Interviewer: The starting design is an 82-residue minibinder against a YlxR domain-containing protein from Corynebacterium.

The target sequence is: MTRLRTCIATRKRLPDTELLRVVADTDGRIIPDPGRRLPGRGAWITPDLAAYELAEKRRAFARALRLSAPVDTGQVREYISKTFEIVRKTEH

The starting binder is: PSIKEIIIRLLEEQIKASKEEKDKEFNKAKNELIKVLKKHKKTGISESFRELILEIHEKNIHPDMVMLTQVLKKILEKAKKQ

Folding the sequences together gives this model.
Amino acid sequence: MTRLRTCIATRKRLPDTELLRVVADTDGRIIPDPGRRLPGRGAWITPDLAAYELAEKRRAFARALRLSAPVDTGQVREYISKTFEIVRKTEH
Amino acid sequence: PSIKEIIIRLLEEQIKASKEEKDKEFNKAKNELIKVLKKHKKTGISESFRELILEIHEKNIHPDMVMLTQVLKKILEKAKKQ
């Protein structure tokens, strides 16, 4: 059954099937959790680059995950960038 | 409807089914889309798009549903531009 979650970037309530769950590890790295299997507090974000950049600008990852230190979101950016690579090959 | 219009409708059905977690409807639209793309030489979309759609669905080159849905949305956007 689909649940609604609030996107940390856009503040819109969306089905969780439209969002990427992320969690923090103990080192302050933000880990993509598309399978929704990782333990701990999660945050939900629209999986596109615009939403990622907005969340970075607003420090939304740290706030949603209740982290006070700088966070490393590089893995989230890499996950989202993979979508661009798949579609980019149709540009020819 | 043209073959291109049929392809666009099927992509829209897949995306809607994904949002609603209707797995049977998602797979039904997937299978029909594969069938249409294999049956018709002239689809109204580029051959690179045709190959990408088939590759995605038949070879499961996406790691998860979240990524698949985003890829389908982008393909739909580009198909509408053609």
């Amino acid at each position: 059954m689909t649940r609604l979650r609030t996107c940390i970037a856009t503040r819109k309530r969306l089905p969780d099937t439209e969002l990427l769950r992320v969690v923090a590890d103990t080192d302050g790295r933000i880990i993509p959790d598309p399978g929704r299997r990782l333990p701990g507090r999660g945050a939900w974000i629209t999986p596109d680059l615009a939403a990622y950049e907005l969340a970075e600008k607003r420090r939304a990852f740290a706030r949603a995950l209740r982290l006070s230190a700088p966070v490393d979101t590089g893995q989230v950016r890499e996950y989202i960038s993979k979508t661009f690579e798949i579609v980019r090959k149709t540009e020819h | 409807p043209s073959i291109k219009e049929i392809i666009i409708r099927l992509l829209e059905e897949q995306i809607k089914a994904s949002k609603e977690e209707k797995d049977k409807e998602f797979n039904k639209a997937k299978n029909e889309l594969i069938k249409v793309l294999k049956k018709h030489k002239k689809t109204g979309i580029s051959e690179s798009f045709r190959e990408l759609i088939l590759e995605i669905h038949e070879k499961n080159i996406h790691p998860d549903m979240v990524m698949l849905t985003q890829v389908l949305k982008k393909i739909l956007e580009k198909a509408k531009k053609q």

How does it sit?

Designer: All structures and binding outcomes here are computed, not measured. Binder helix 4 lies against the target's helical stretch from Y79 to V87 and its loop residues P34 and P47. Binder helix 3 reaches target T90, while binder K19 and E21 meet a patch around target T17, E18 and R36.

Interviewer: A basic question first: what does E55A do to affinity for the target?

Designer: It is predicted to leave it about the same, so the starting design stays. Binder E55, in helix 3, only grazes target K89, and alanine makes no lasting contact. That glutamate seems to contribute little.

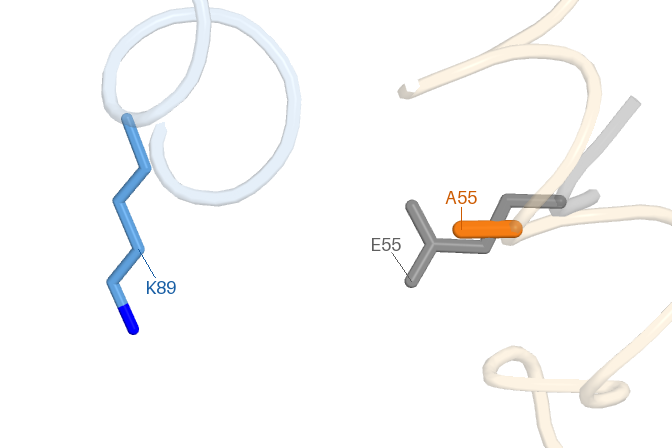
E55A near target K89, with the old side chain gray, the new one orange and target residues blue. These views use one predicted model apiece and draw its polar contacts as dashes; only those that persist from model to model count as bonds in the text.

Interviewer: Tell me what K78H does to affinity.

Designer: Predicted affinity hardly moves, and the mutation is not kept. Binder K78, in helix 4, rests on target V87 and forms a salt bridge with E91. Histidine instead touches and hydrogen-bonds to E91, while binder V66 gains target Y79, apparently an even trade.

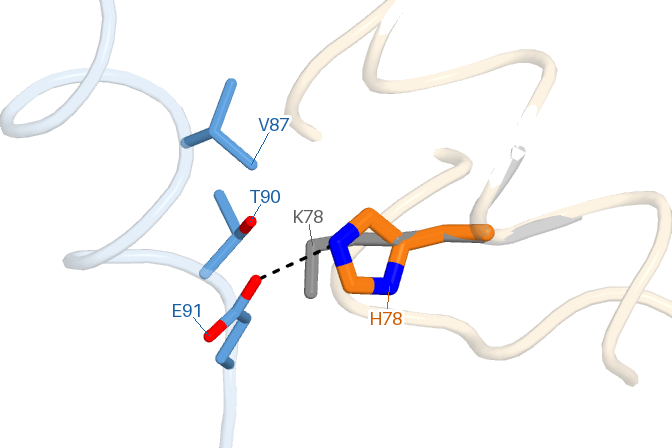
K78H with target V87, T90 and E91.

Interviewer: Should V71L be avoided?

Designer: Not necessarily; it is modelled as neutral, though valine stays. Binder V71, in helix 4, sits against target T83, I86 and V87. The longer leucine keeps T83 and I86 but loses V87. Binder F49 shifts from target T90 to V87 and binder M67 gains target T83, which may compensate.

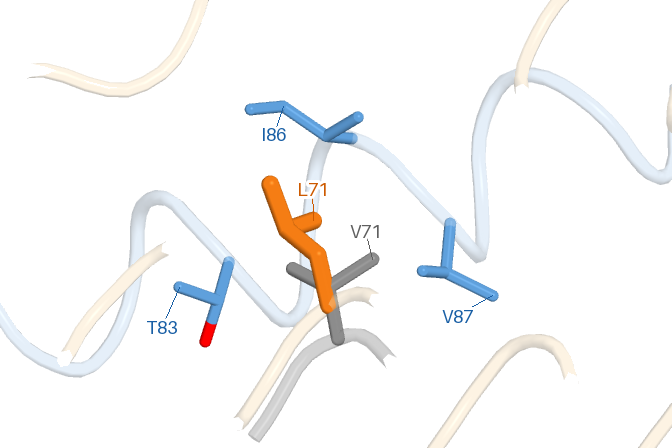
V71L with target T83, I86 and V87.

Interviewer: Is the Q70L variant a stronger or weaker binder than the best design so far?

Designer: Much weaker, by prediction. Binder Q70, in helix 4, lies against target P47, and with leucine no reliable complex emerges. The site may need glutamine's polar amide or its unbranched reach.

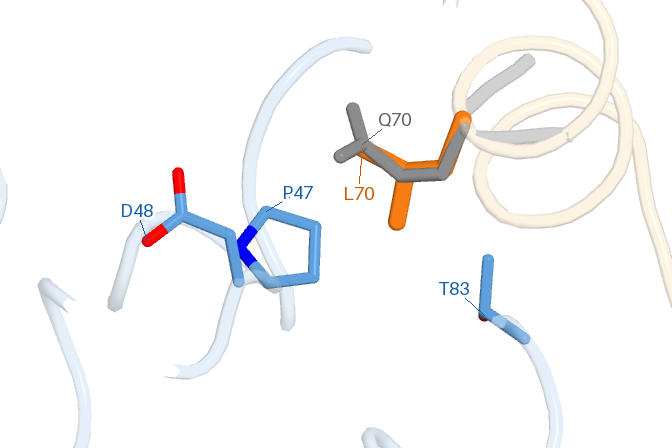
Q70L laid onto the earlier design's pose, with target P47, D48 and T83.

Interviewer: Is F49P likely to reinforce the interaction?

Designer: No, it is predicted to undermine it badly. Binder F49 touches target T90, whereas the proline variant cannot be placed with confidence. Proline lacks a backbone hydrogen-bond donor, so it may disturb helix 3, where it sits.

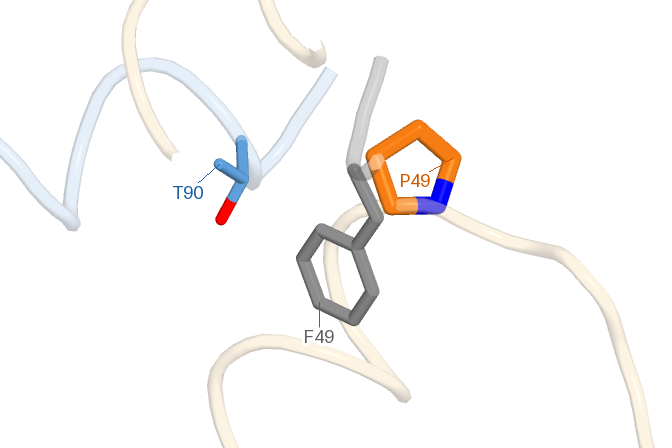
F49P laid onto the earlier design's pose, with target T90.

Interviewer: Estimate whether F49E/L52R improves, impairs or maintains binding.

Designer: It is expected to impair it greatly. Both helix 3 residues lean on target T90, and making both charged leaves no dependable binding pose. Lost nonpolar packing could be responsible, but this step cannot separate the mutations.

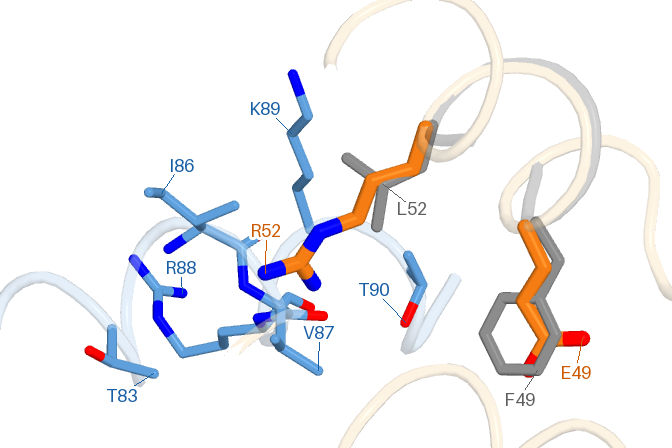
F49E/L52R laid onto the earlier design's pose, with target T83 and I86 through T90.

Interviewer: What does E55Y do to affinity?

Designer: It sharply reduces predicted affinity, leaving the binder's placement uncertain. Binder E55 only skims target K89, and alanine is tolerated there, so tyrosine's bulky ring is a likelier cause than the lost charge.

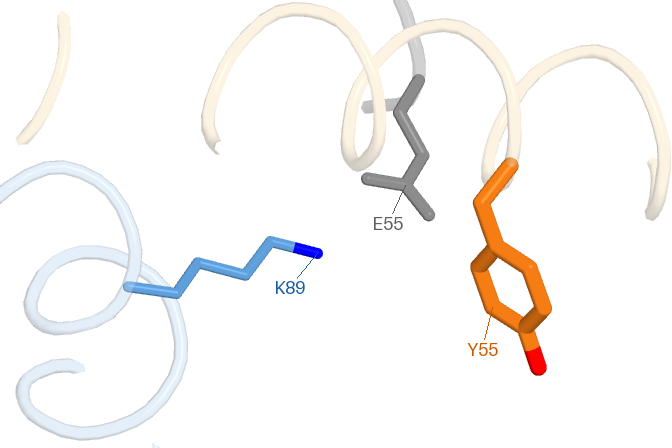
E55Y laid onto the earlier design's pose, with target K89.

Interviewer: Tell me how K74L affects affinity.

Designer: It raises predicted affinity, giving the best design so far. Binder K74, in helix 4, lies against target F84 and V87. Leucine keeps both and adds target T83, which binder M67 now also touches. This largely nonpolar surface probably suits a hydrophobic side chain better than a charged one.

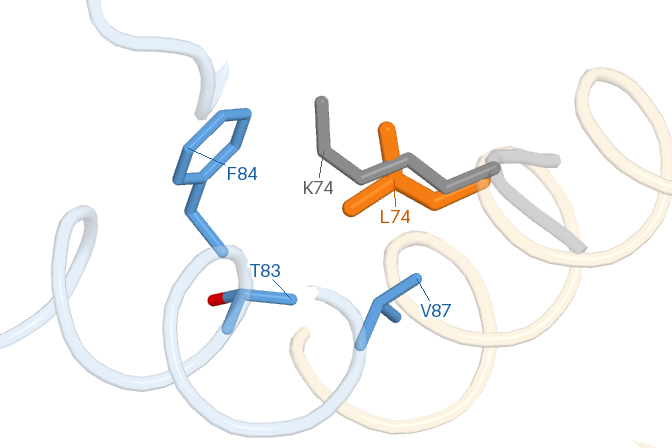
K74L with target T83, F84 and V87.

Interviewer: With K74L carried forward, should K73H be avoided?

Designer: Yes, predicted binding drops steeply, with no trustworthy pose. Binder K73, in helix 4, forms a salt bridge with target E18 in the starting design but only brushes it now. The shorter, mostly neutral histidine may lose some attraction, though so faint a contact hardly explains the drop.

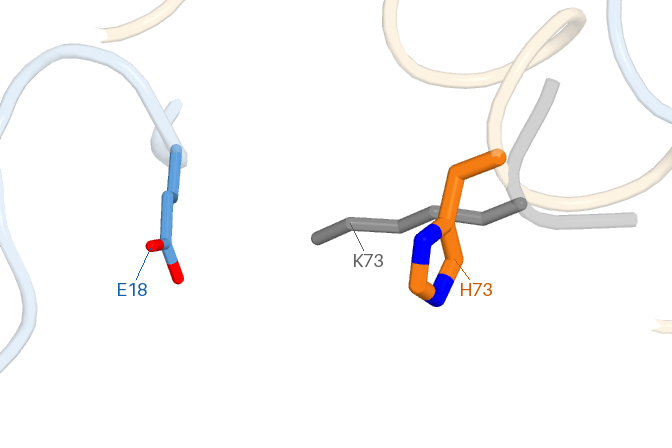
K73H with target E18.

Interviewer: Is the H62V variant stronger or weaker than the best design so far?

Designer: Much stronger in the prediction, so it is kept alongside K74L. Binder H62, in the loop before helix 4, has no stable target contact. Valine just reaches target I86, while binder L52 loses a contact with that residue. A small nonpolar side chain may fit the loop better, but the contacts do not account for so large a gain.

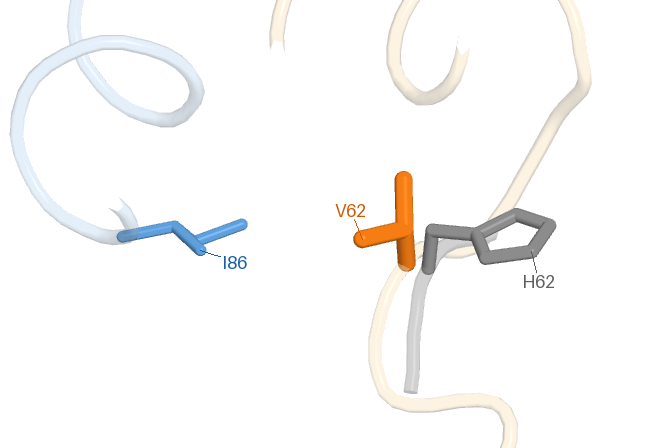
H62V with target I86.

Interviewer: Is the interaction likely to be reinforced by E21I/M67T?

Designer: No, it is modelled as severely undermined, with no convincing complex. Binder E21, in a loop, forms a salt bridge with target R36, hydrogen-bonds to T2 and touches T17, though it sits near the like-charged D16. Binder M67, in helix 4, lies against target Y79 and K82, with a backbone hydrogen bond to Y79. Isoleucine cannot form the salt bridge and threonine lacks methionine's reach, so either could be at fault.

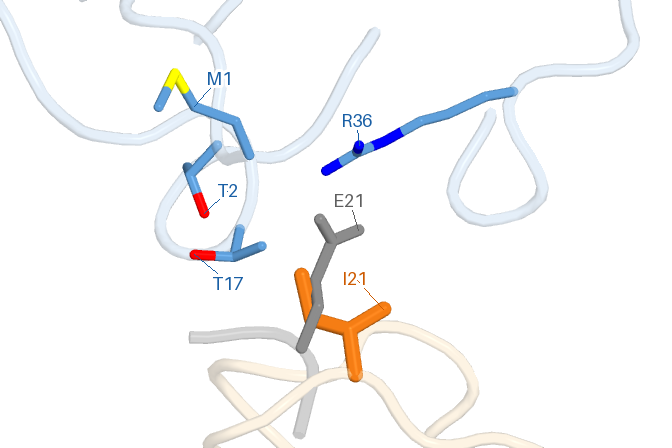
E21I with target M1, T2, T17 and R36.

Interviewer: Would you estimate that E21W/D64Y improves, impairs or maintains binding?

Designer: The prediction is a heavy impairment, without a settled pose. Binder D64, in the loop before helix 4, touches target P34 and Y79 and hydrogen-bonds to Y79. Large aromatics replace both that aspartate and the glutamate paired with target R36, so crowding or lost polar bonds at either site could explain it.

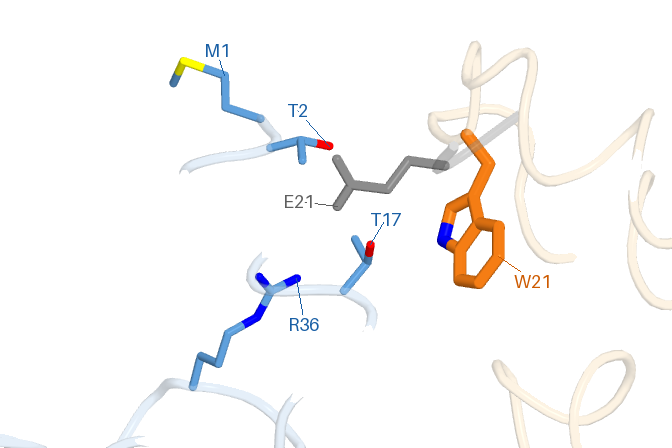
E21W laid onto the earlier design's pose, with target M1, T2, T17 and R36.

Interviewer: What does M67S/L74K do to affinity?

Designer: It greatly reduces computed affinity, and the binder has no reliable placement. Serine is probably too short to cover target Y79 and K82, while lysine returns a charge beside target F84 and V87. The starting design docks with that lysine, which suggests that serine contributes.

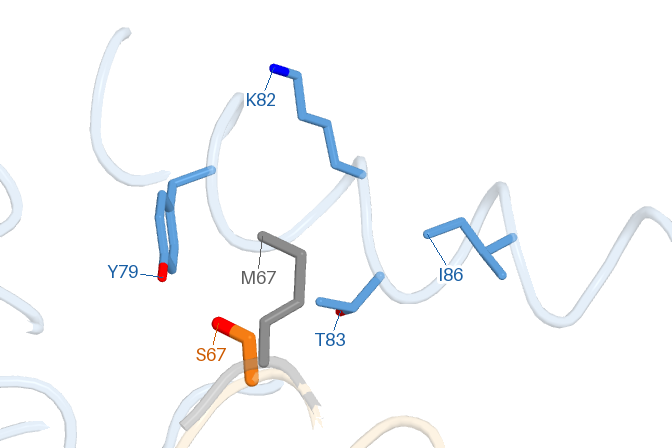
M67S with target Y79, K82, T83 and I86.

Interviewer: Tell me what M67L/I75E does to affinity.

Designer: It lowers predicted affinity a long way, leaving no credible pose. Branched leucine may fit target Y79 and K82 less well than flexible methionine. Binder I75, in helix 4, grazes target V87, and glutamate would put a charge by that nonpolar residue. Neither effect is isolated.

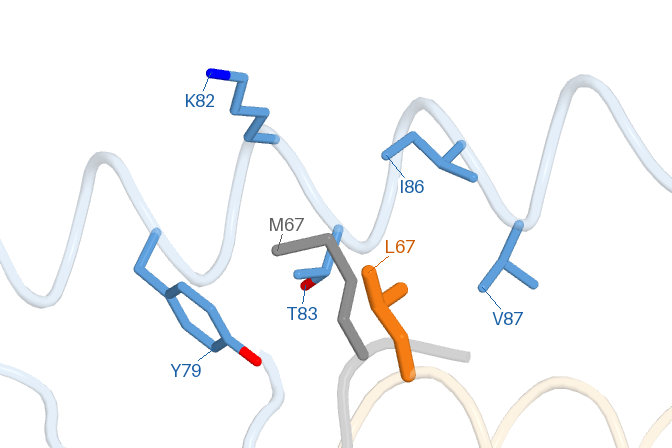
M67L with target Y79, K82, T83, I86 and V87.

Interviewer: Should Q70L be avoided with H62V/K74L in place?

Designer: Yes, modelled binding again drops sharply. This time leucine can be placed, and it touches target P47 and T83 just as glutamine does. The contacts do not explain the loss, though both results suggest a preference for glutamine.

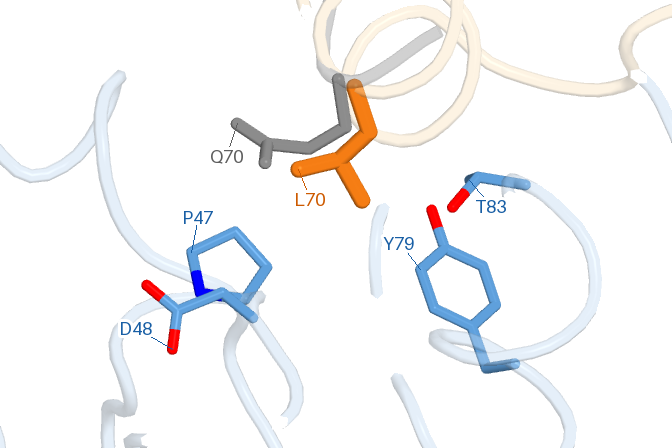
Q70L with target P47, D48, Y79 and T83.

Interviewer: Is F49L/L52K a stronger or weaker binder than the best design so far?

Designer: Stronger, by prediction, and both mutations are kept. The old helix 3 residues both touch target T90. Now binder L49 has no lasting contact, while K52 lies against target I86 and hydrogen-bonds to its backbone, a role suited to lysine's long chain and amine tip. Binder I56 and V62 also settle against I86, and binder I75 against target V87. Binder S48 loses its contacts with target T90, and binder K78 its salt bridge to target E91. Closer packing around I86 and V87 seems to outweigh those losses, though neither mutation can take sole credit.

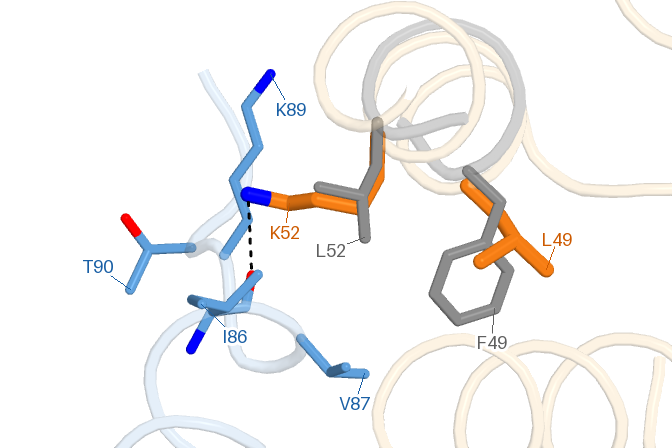
F49L/L52K with target I86, V87, K89 and T90.

Interviewer: Is I61M/D64L likely to reinforce the interaction?

Designer: No, it is expected to weaken it severely, and no clear pose emerges. Binder I61, in the loop, only skims target I86. Leucine cannot replace the side-chain hydrogen bonding of binder D64 at target Y79, a plausible cause, although methionine may contribute.

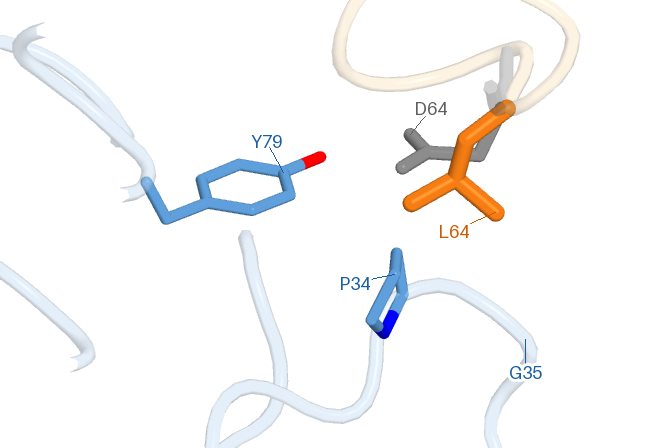
D64L laid onto the earlier design's pose, with target P34, G35 and Y79.

Interviewer: Estimate whether I56V improves, impairs or maintains binding.

Designer: It is predicted to impair it greatly. Binder I56, in helix 3, rests against target I86, and the valine variant cannot be docked reliably. Valine is just one carbon smaller, which suggests tight packing there or within the binder.

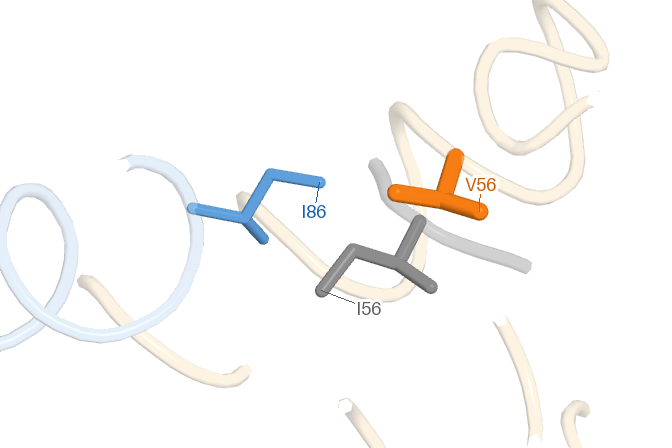
I56V with target I86.

Interviewer: Which design is best overall?

Designer: The one carrying F49L/L52K/H62V/K74L. It is predicted to bind far better than the start, with a confidently modelled interface.

Its sequence is: PSIKEIIIRLLEEQIKASKEEKDKEFNKAKNELIKVLKKHKKTGISESLREKILEIHEKNIVPDMVMLTQVLKLILEKAKKQ

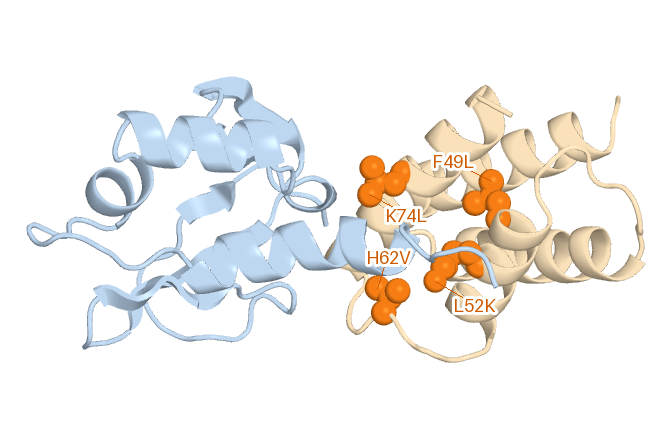
The whole final complex, with the target pale blue, the binder pale orange and side chains that differ from the start as orange spheres.

Interviewer: What does this target want from a binder?

Designer: The predictions favor nonpolar cover for target T83, F84, I86 and V87, supplied by binder I56, V62, V71, L74 and I75, with K52 reaching the backbone of target I86. Around that patch, they favor keeping binder M67 and D64 against target Y79, glutamine at binder position 70, lysine at 73, and binder E21 paired with target R36. The support for E21, K52, D64, M67 and I75 comes only from paired mutations.

They disfavor proline at binder position 49, tyrosine at 55, a shortening to valine at 56, leucine at 70, histidine at 73, lysine at 74 and the F49E/L52R pair. Overall, they favor snug aliphatic side chains on the target's helix, with the surrounding polar contacts to its Y79 and R36 left intact.